Researcher: The target is the ribonuclease P protein component from an unclassified Nitrospirota bacterium: MARLSEDRSFFLKKSGDIERVKKTGRRLPTPLFNLMSCRSDMPHARVGVIVGKRLGGAVVRNRAKRLFRELARRVRGRLVPGRDLLIFPRHGALEAAPLVLQEAWLAALRQQALMRSSEEA

The starting design is an 85-residue minibinder: SENLTLDEIVERARERGTAGKADIYQAEIKKHAKQGKLLLTATFYFYLTVFLKMQGEPELAENADRIYQEVYDALMVQEAAEAAQ

In silico complex, binder last:
């Protein structure tokens, strides 16, 4: 119950929100994915995962969405509020070792000051 | 002011007591660069850059970022060539 409600408010779904971040967001290219972010009026961060047809067929695209949604869930409570994020997976993310991808994700968030201050383990 | 090499970046972090994970990233970079694995080389340079910023080493991070951008650009060229078949 609480987890499903948190997912509905956490993941960006509305095309208007997505297009706003695409048009106005700060872009960070990384070797495994591109990250865009901008400020929002929401009291918490929101994340959208955007997969294009160049990434692959439906099975590949759905796998990429699941992978990055799980990565986003793991940091949901640590994200700076009032931010909308879009993640654009690249092909290399699907072939990277899980720990490599996880570290890249955290590094990108830190580079963009999207993580609240806490000790990193 | 001069551009630092990977080894000089990490050595200066060691001298300042801020190396930490930079030693690991240096080793991974050298391994993957020797094998011609641009994706992993760029990825570990990206880690090094962010790590040095978090350690309060903005000048070392700027040097790491310069090298990262060179490797990242090479990676983009490789990916474009592969996509073109």

How does it sit?

Modeller: All structures and binding effects here are computed, not measured. The binder's helix 3 supplies most contacts: L39 and A42 meet target P31, while F46, Y47, V50, K53 and M54 lie along the target helix spanning V100 to Q111. Helix 4 also touches P31, and its E79 forms a salt bridge with target R90. Y25, in helix 2, hydrogen-bonds to target E103.

Researcher: Each trial mutates the parent, the best binder so far. Does A42→F gain or lose affinity?

Modeller: It loses a great deal of predicted affinity. A42 rests against target P31, and with phenylalanine no reliable complex emerges. The ring probably needs more room than that spot offers.

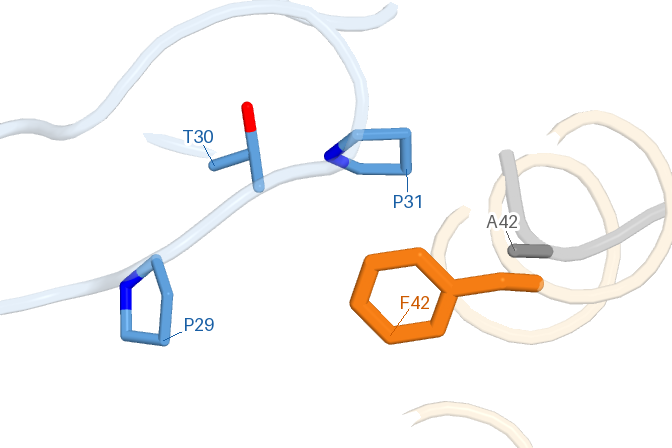
A42→F near target P29, T30 and P31, with the old side chain gray, the new one orange and target residues blue. In every panel, a dashed line is a polar contact in that particular model; a bond that most other predictions lack is treated as absent in the text.

Researcher: Is A42→L with E79→Q worse at binding than the parent?

Modeller: Yes, predicted to be far worse, with no dependable pose. Leucine may crowd target P31, while glutamine lacks the charge for the salt bridge to target R90. Either could be responsible.

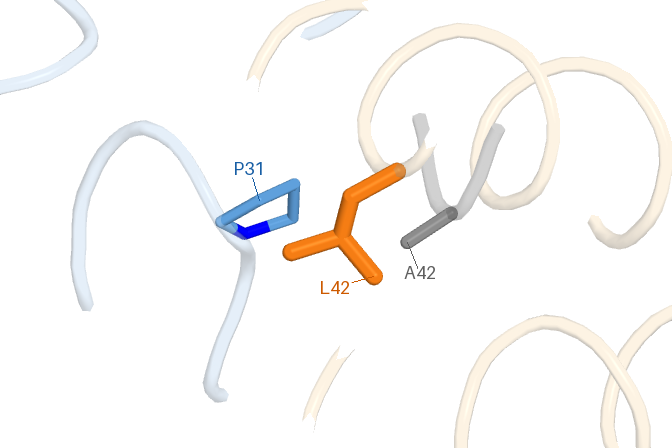
A42→L beside target P31.

Researcher: Does T43→L with V50→W strengthen, weaken or preserve binding?

Modeller: Weakens it sharply, by this estimate. In helix 3, T43 grazes target P31, L32 and V100, and V50 sits against A107 and Q111. Both replacements add bulk, which may explain why the binder finds no convincing placement.

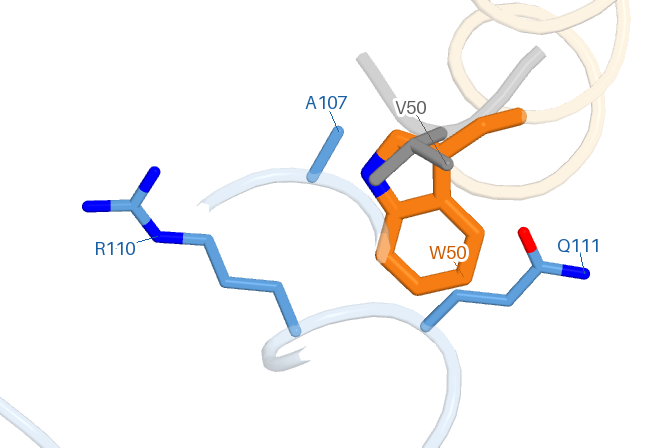
V50→W near target A107, R110 and Q111.

Researcher: Good or bad for binding: L39→F?

Modeller: Very bad, in the prediction. Leucine nestles against target P31 and L32, whereas the variant's pose is uncertain. Phenylalanine is hydrophobic too, so its larger, flat shape is the likelier problem.

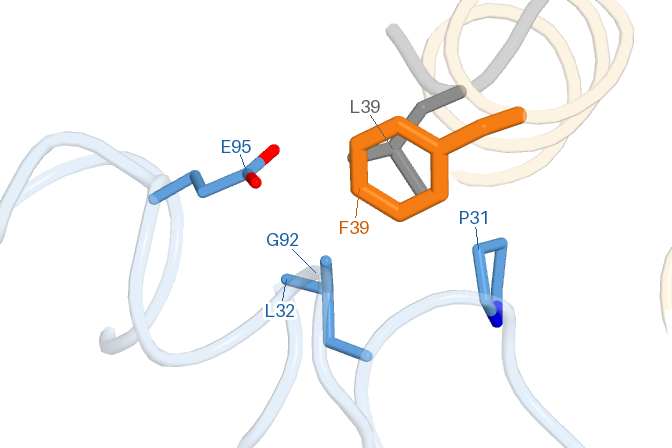
L39→F with target P31, L32, G92 and E95.

Researcher: Is K53→F an improvement?

Modeller: No, a large predicted regression, without a trustworthy complex. This helix 3 lysine leans on target Q111 and hydrogen-bonds to it. A phenyl ring cannot make that bond, which may be why it fails.

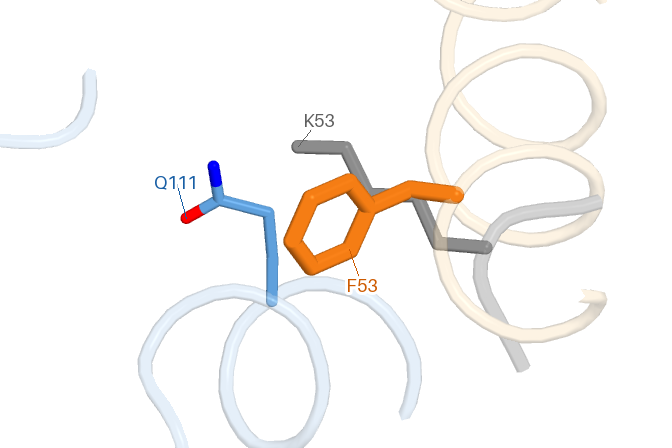
K53→F beside target Q111.

Researcher: Does K37→N with L40→M gain or lose affinity?

Modeller: It gains predicted affinity and becomes the parent. Loop position 37 makes no lasting target contact with either residue. In helix 3, L40 only brushes target V100, whereas flexible methionine settles against it. That plausibly helps, though neither mutation is tried alone.

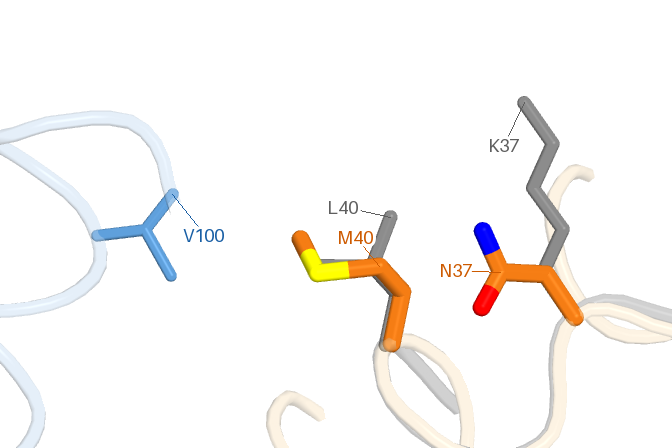
L40→M and K37→N, with target V100.

Researcher: Is V50→N worse than this new parent?

Modeller: Yes, far worse by prediction, and no clear pose emerges. Asparagine is close to valine in size but polar, so the contact with target A107 and Q111 seems to need a nonpolar group.

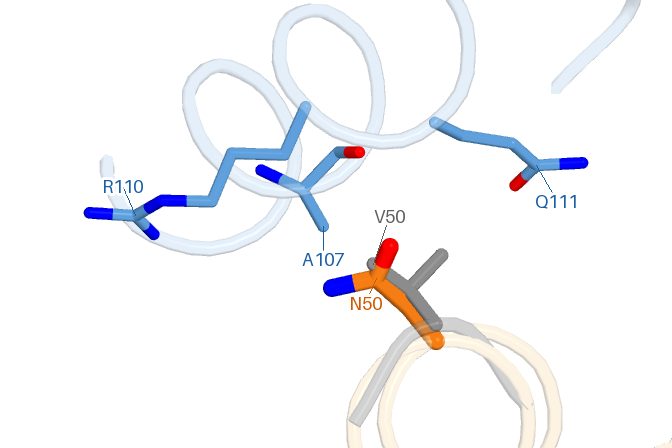
V50→N near target A107, R110 and Q111.

Researcher: What is your estimate for A42→M with V50→Y?

Modeller: Binding is predicted to weaken greatly, leaving the placement unresolved. Small side chains against target P31 and A107 both become large ones. Crowding is plausible at either site.

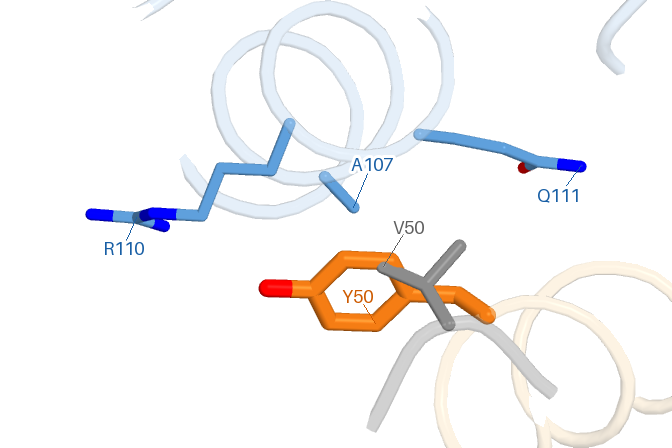
V50→Y with target A107, R110 and Q111.

Researcher: Good or bad: T43→K with V50→E?

Modeller: Very bad, as modelled, with no credible pose. The mutations put charges where the parent meets target P31, L32, V100 and A107. Burying charge against such nonpolar residues is usually costly, though the pair's effects can't be separated.

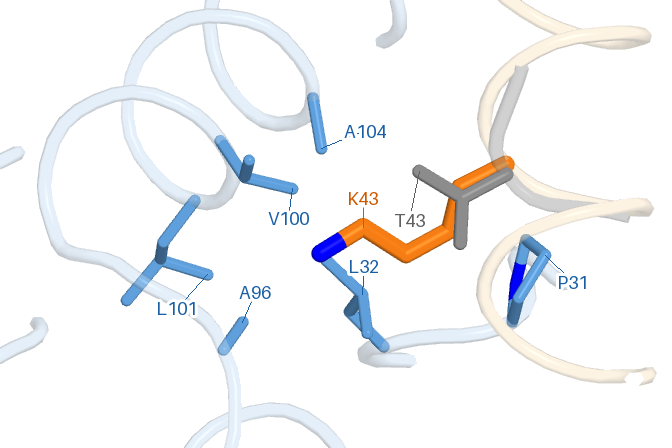
T43→K laid onto the parent's pose, near target P31, L32, A96, V100, L101 and A104.

Researcher: Does H32→Y with V50→Y improve binding?

Modeller: No, it is a steep computed regression, and the complex is uncertain. Binder H32, in helix 2, has no persistent target contact. Suspicion therefore falls on tyrosine replacing valine against target A107 and Q111, without proof.

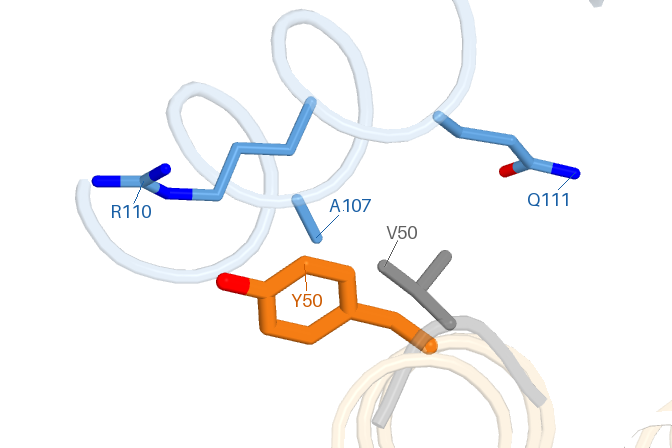
V50→Y beside target A107, R110 and Q111.

Researcher: Does M54→L gain or lose affinity?

Modeller: It is expected to lose heavily. In this parent M54 only skims target R110, and leucine actually makes firmer contact there. The contacts don't explain the loss.

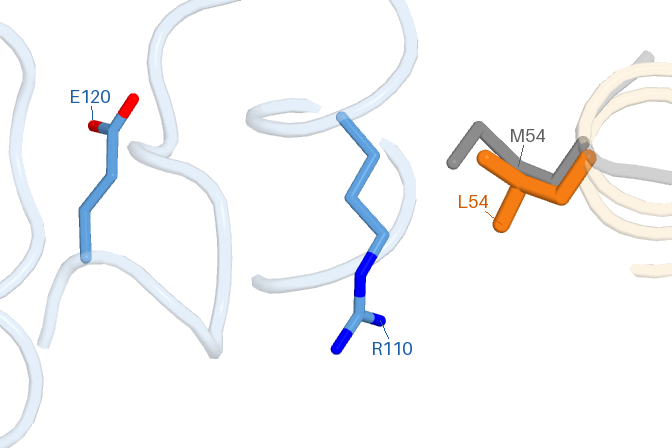
M54→L with target R110 and E120.

Researcher: Is Y72→I with L75→T worse at binding?

Modeller: Yes, much worse in the prediction. In helix 4, isoleucine keeps tyrosine's contacts with target P29, T30 and P31, but threonine gives up leucine's hold on P31 and just grazes P29. The binder shifts: L39 trades target L32 for R90, T43 and F46 gain P31, and Y25 loses E103 entirely. The smaller side chains may no longer brace the original arrangement.

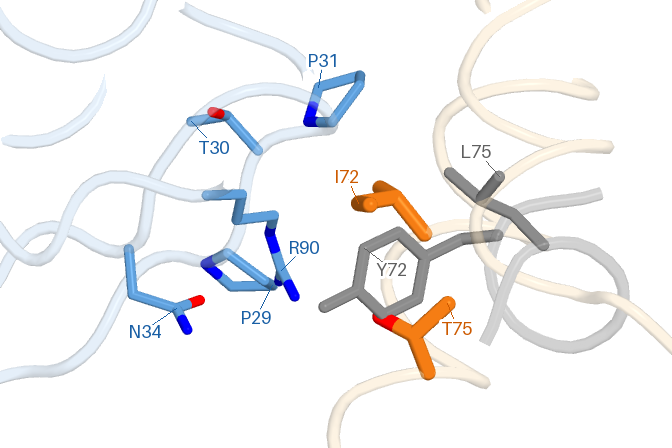
Y72→I and L75→T near target P29, T30, P31, N34 and R90.

Researcher: Does F46→Y strengthen, weaken or preserve binding?

Modeller: Weakens it severely, by this estimate. F46 lies against target T30, A107 and A108, and the variant has no reliable pose. Tyrosine adds only a hydroxyl, suggesting a snug site with little room for a polar tip.

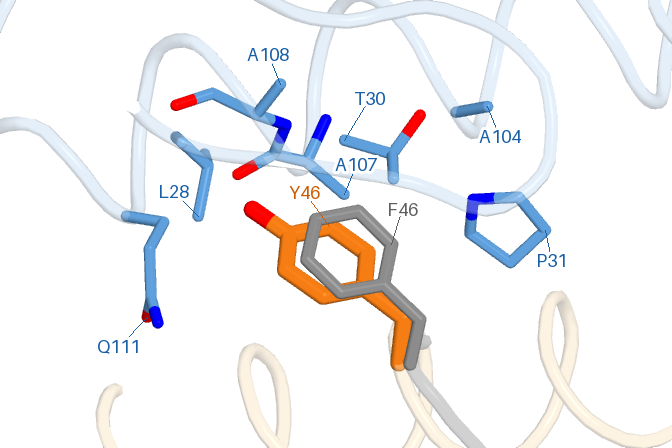
F46→Y laid onto the parent's pose, among target L28, T30, P31, A104, A107, A108 and Q111.

Researcher: Good or bad: Y72→V?

Modeller: Very bad for predicted binding, with no settled placement. Tyrosine covers target P29, T30 and P31. Valine, like isoleucine earlier, is smaller and branches near the backbone, so it probably cannot substitute for that broad ring.

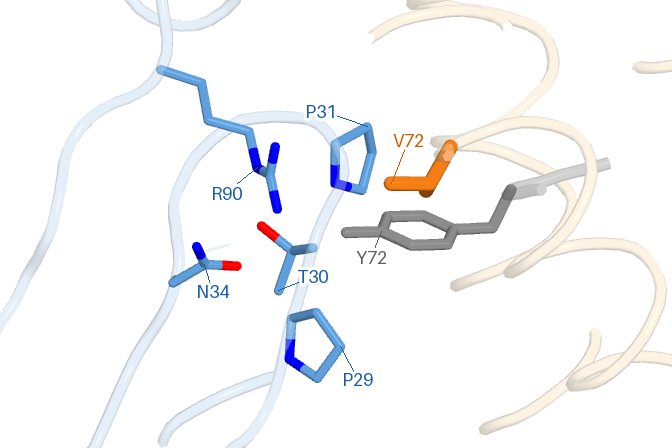
Y72→V with target P29, T30, P31, N34 and R90.

Researcher: Is Y25→S with L39→F an improvement?

Modeller: No, a major predicted regression, and the pose is doubtful. Serine is probably too short to keep tyrosine's hydrogen bond to target E103. But L39, here touching target P31, L32 and G92, already fared badly as phenylalanine, so serine's share is unknown.

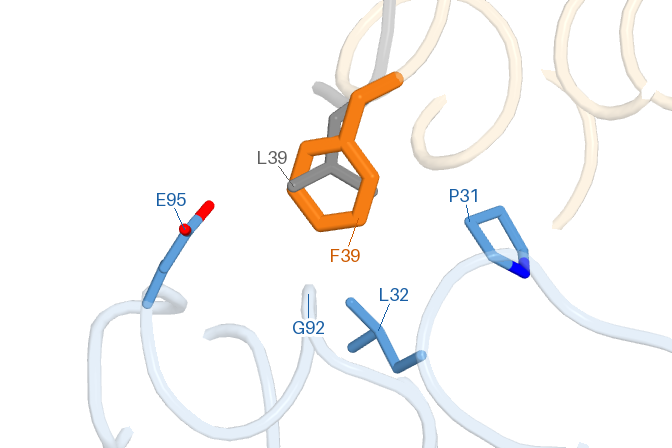
L39→F near target P31, L32, G92 and E95.

Researcher: Does L39→T gain or lose affinity?

Modeller: It loses much of its computed affinity. Threonine scarcely reaches target P31, L32 and G92, and a new hydrogen bond from binder Y72 to target R90 doesn't compensate. Taken with phenylalanine's result, this suggests the site suits leucine's size and shape.

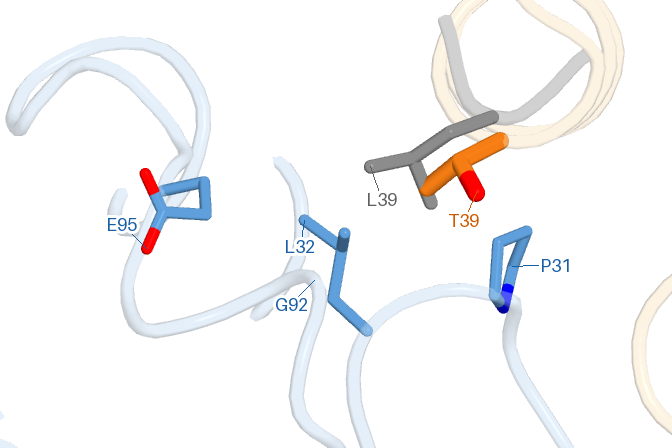
L39→T with target P31, L32, G92 and E95.

Researcher: Is Y47→M worse than the parent?

Modeller: No, it is predicted to be better and is carried forward. Methionine gives up tyrosine's hydrogen bonds to the target backbone at V100 and A104 but keeps its packing against E103 and A104. Elsewhere, binder K21 gains a salt bridge to target E103, T43 settles against L32, and M40 moves from V100 to A96. The slimmer side chain may let its neighbours fit more closely.

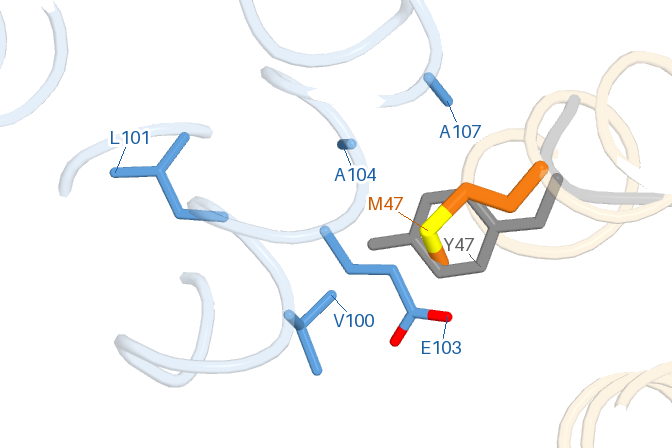
Y47→M near target V100, L101, E103, A104 and A107.

Researcher: Which design is best overall?

Modeller: The one carrying K37→N, L40→M and Y47→M, which has a confidently modelled interface and is predicted to bind far better than the start: SENLTLDEIVERARERGTAGKADIYQAEIKKHAKQGNLLMTATFYFMLTVFLKMQGEPELAENADRIYQEVYDALMVQEAAEAAQ

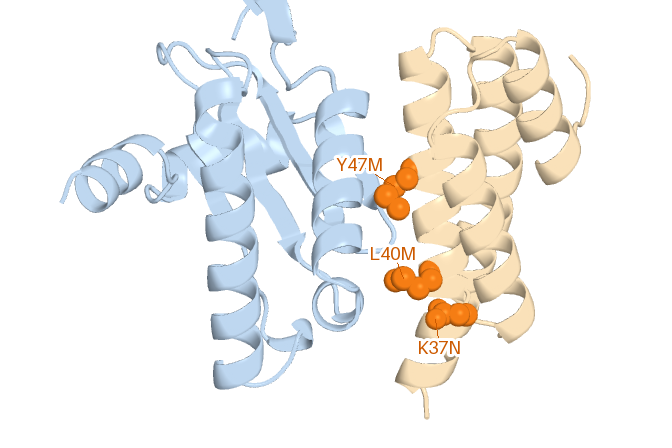
The final complex, with the target pale blue, the binder pale orange and side chains that differ from the start as orange spheres.

Researcher: What does this target want from a binder?

Modeller: The predictions favor closely fitted, mostly nonpolar side chains on two patches. Around target P31, they favor leucine at binder position 39, a small residue at 42 and tyrosine's ring at 72, with T43, Y68 and L75 alongside. Along the target helix, they favor phenylalanine at 46, compact nonpolar valine at 50 and methionine at 47 and 54. Methionine at 40, touching target A96, also looks useful, though it arrives with K37→N.

Polar contacts complete the interface: binder K21 and Y25 with target E103, K53 with Q111, and Y72 and E79 with R90. Of these, only K53 and Y72 are mutated alone, and both changes are strongly disfavored.

The predictions argue against bulk at 42, phenylalanine or threonine at 39, shrinking 72 and polar groups at 46 or 50. Large rings at 50 and changes at 43 also look risky, though they are tried only in pairs. An added contact is no guarantee of better predicted binding, as M54→L shows.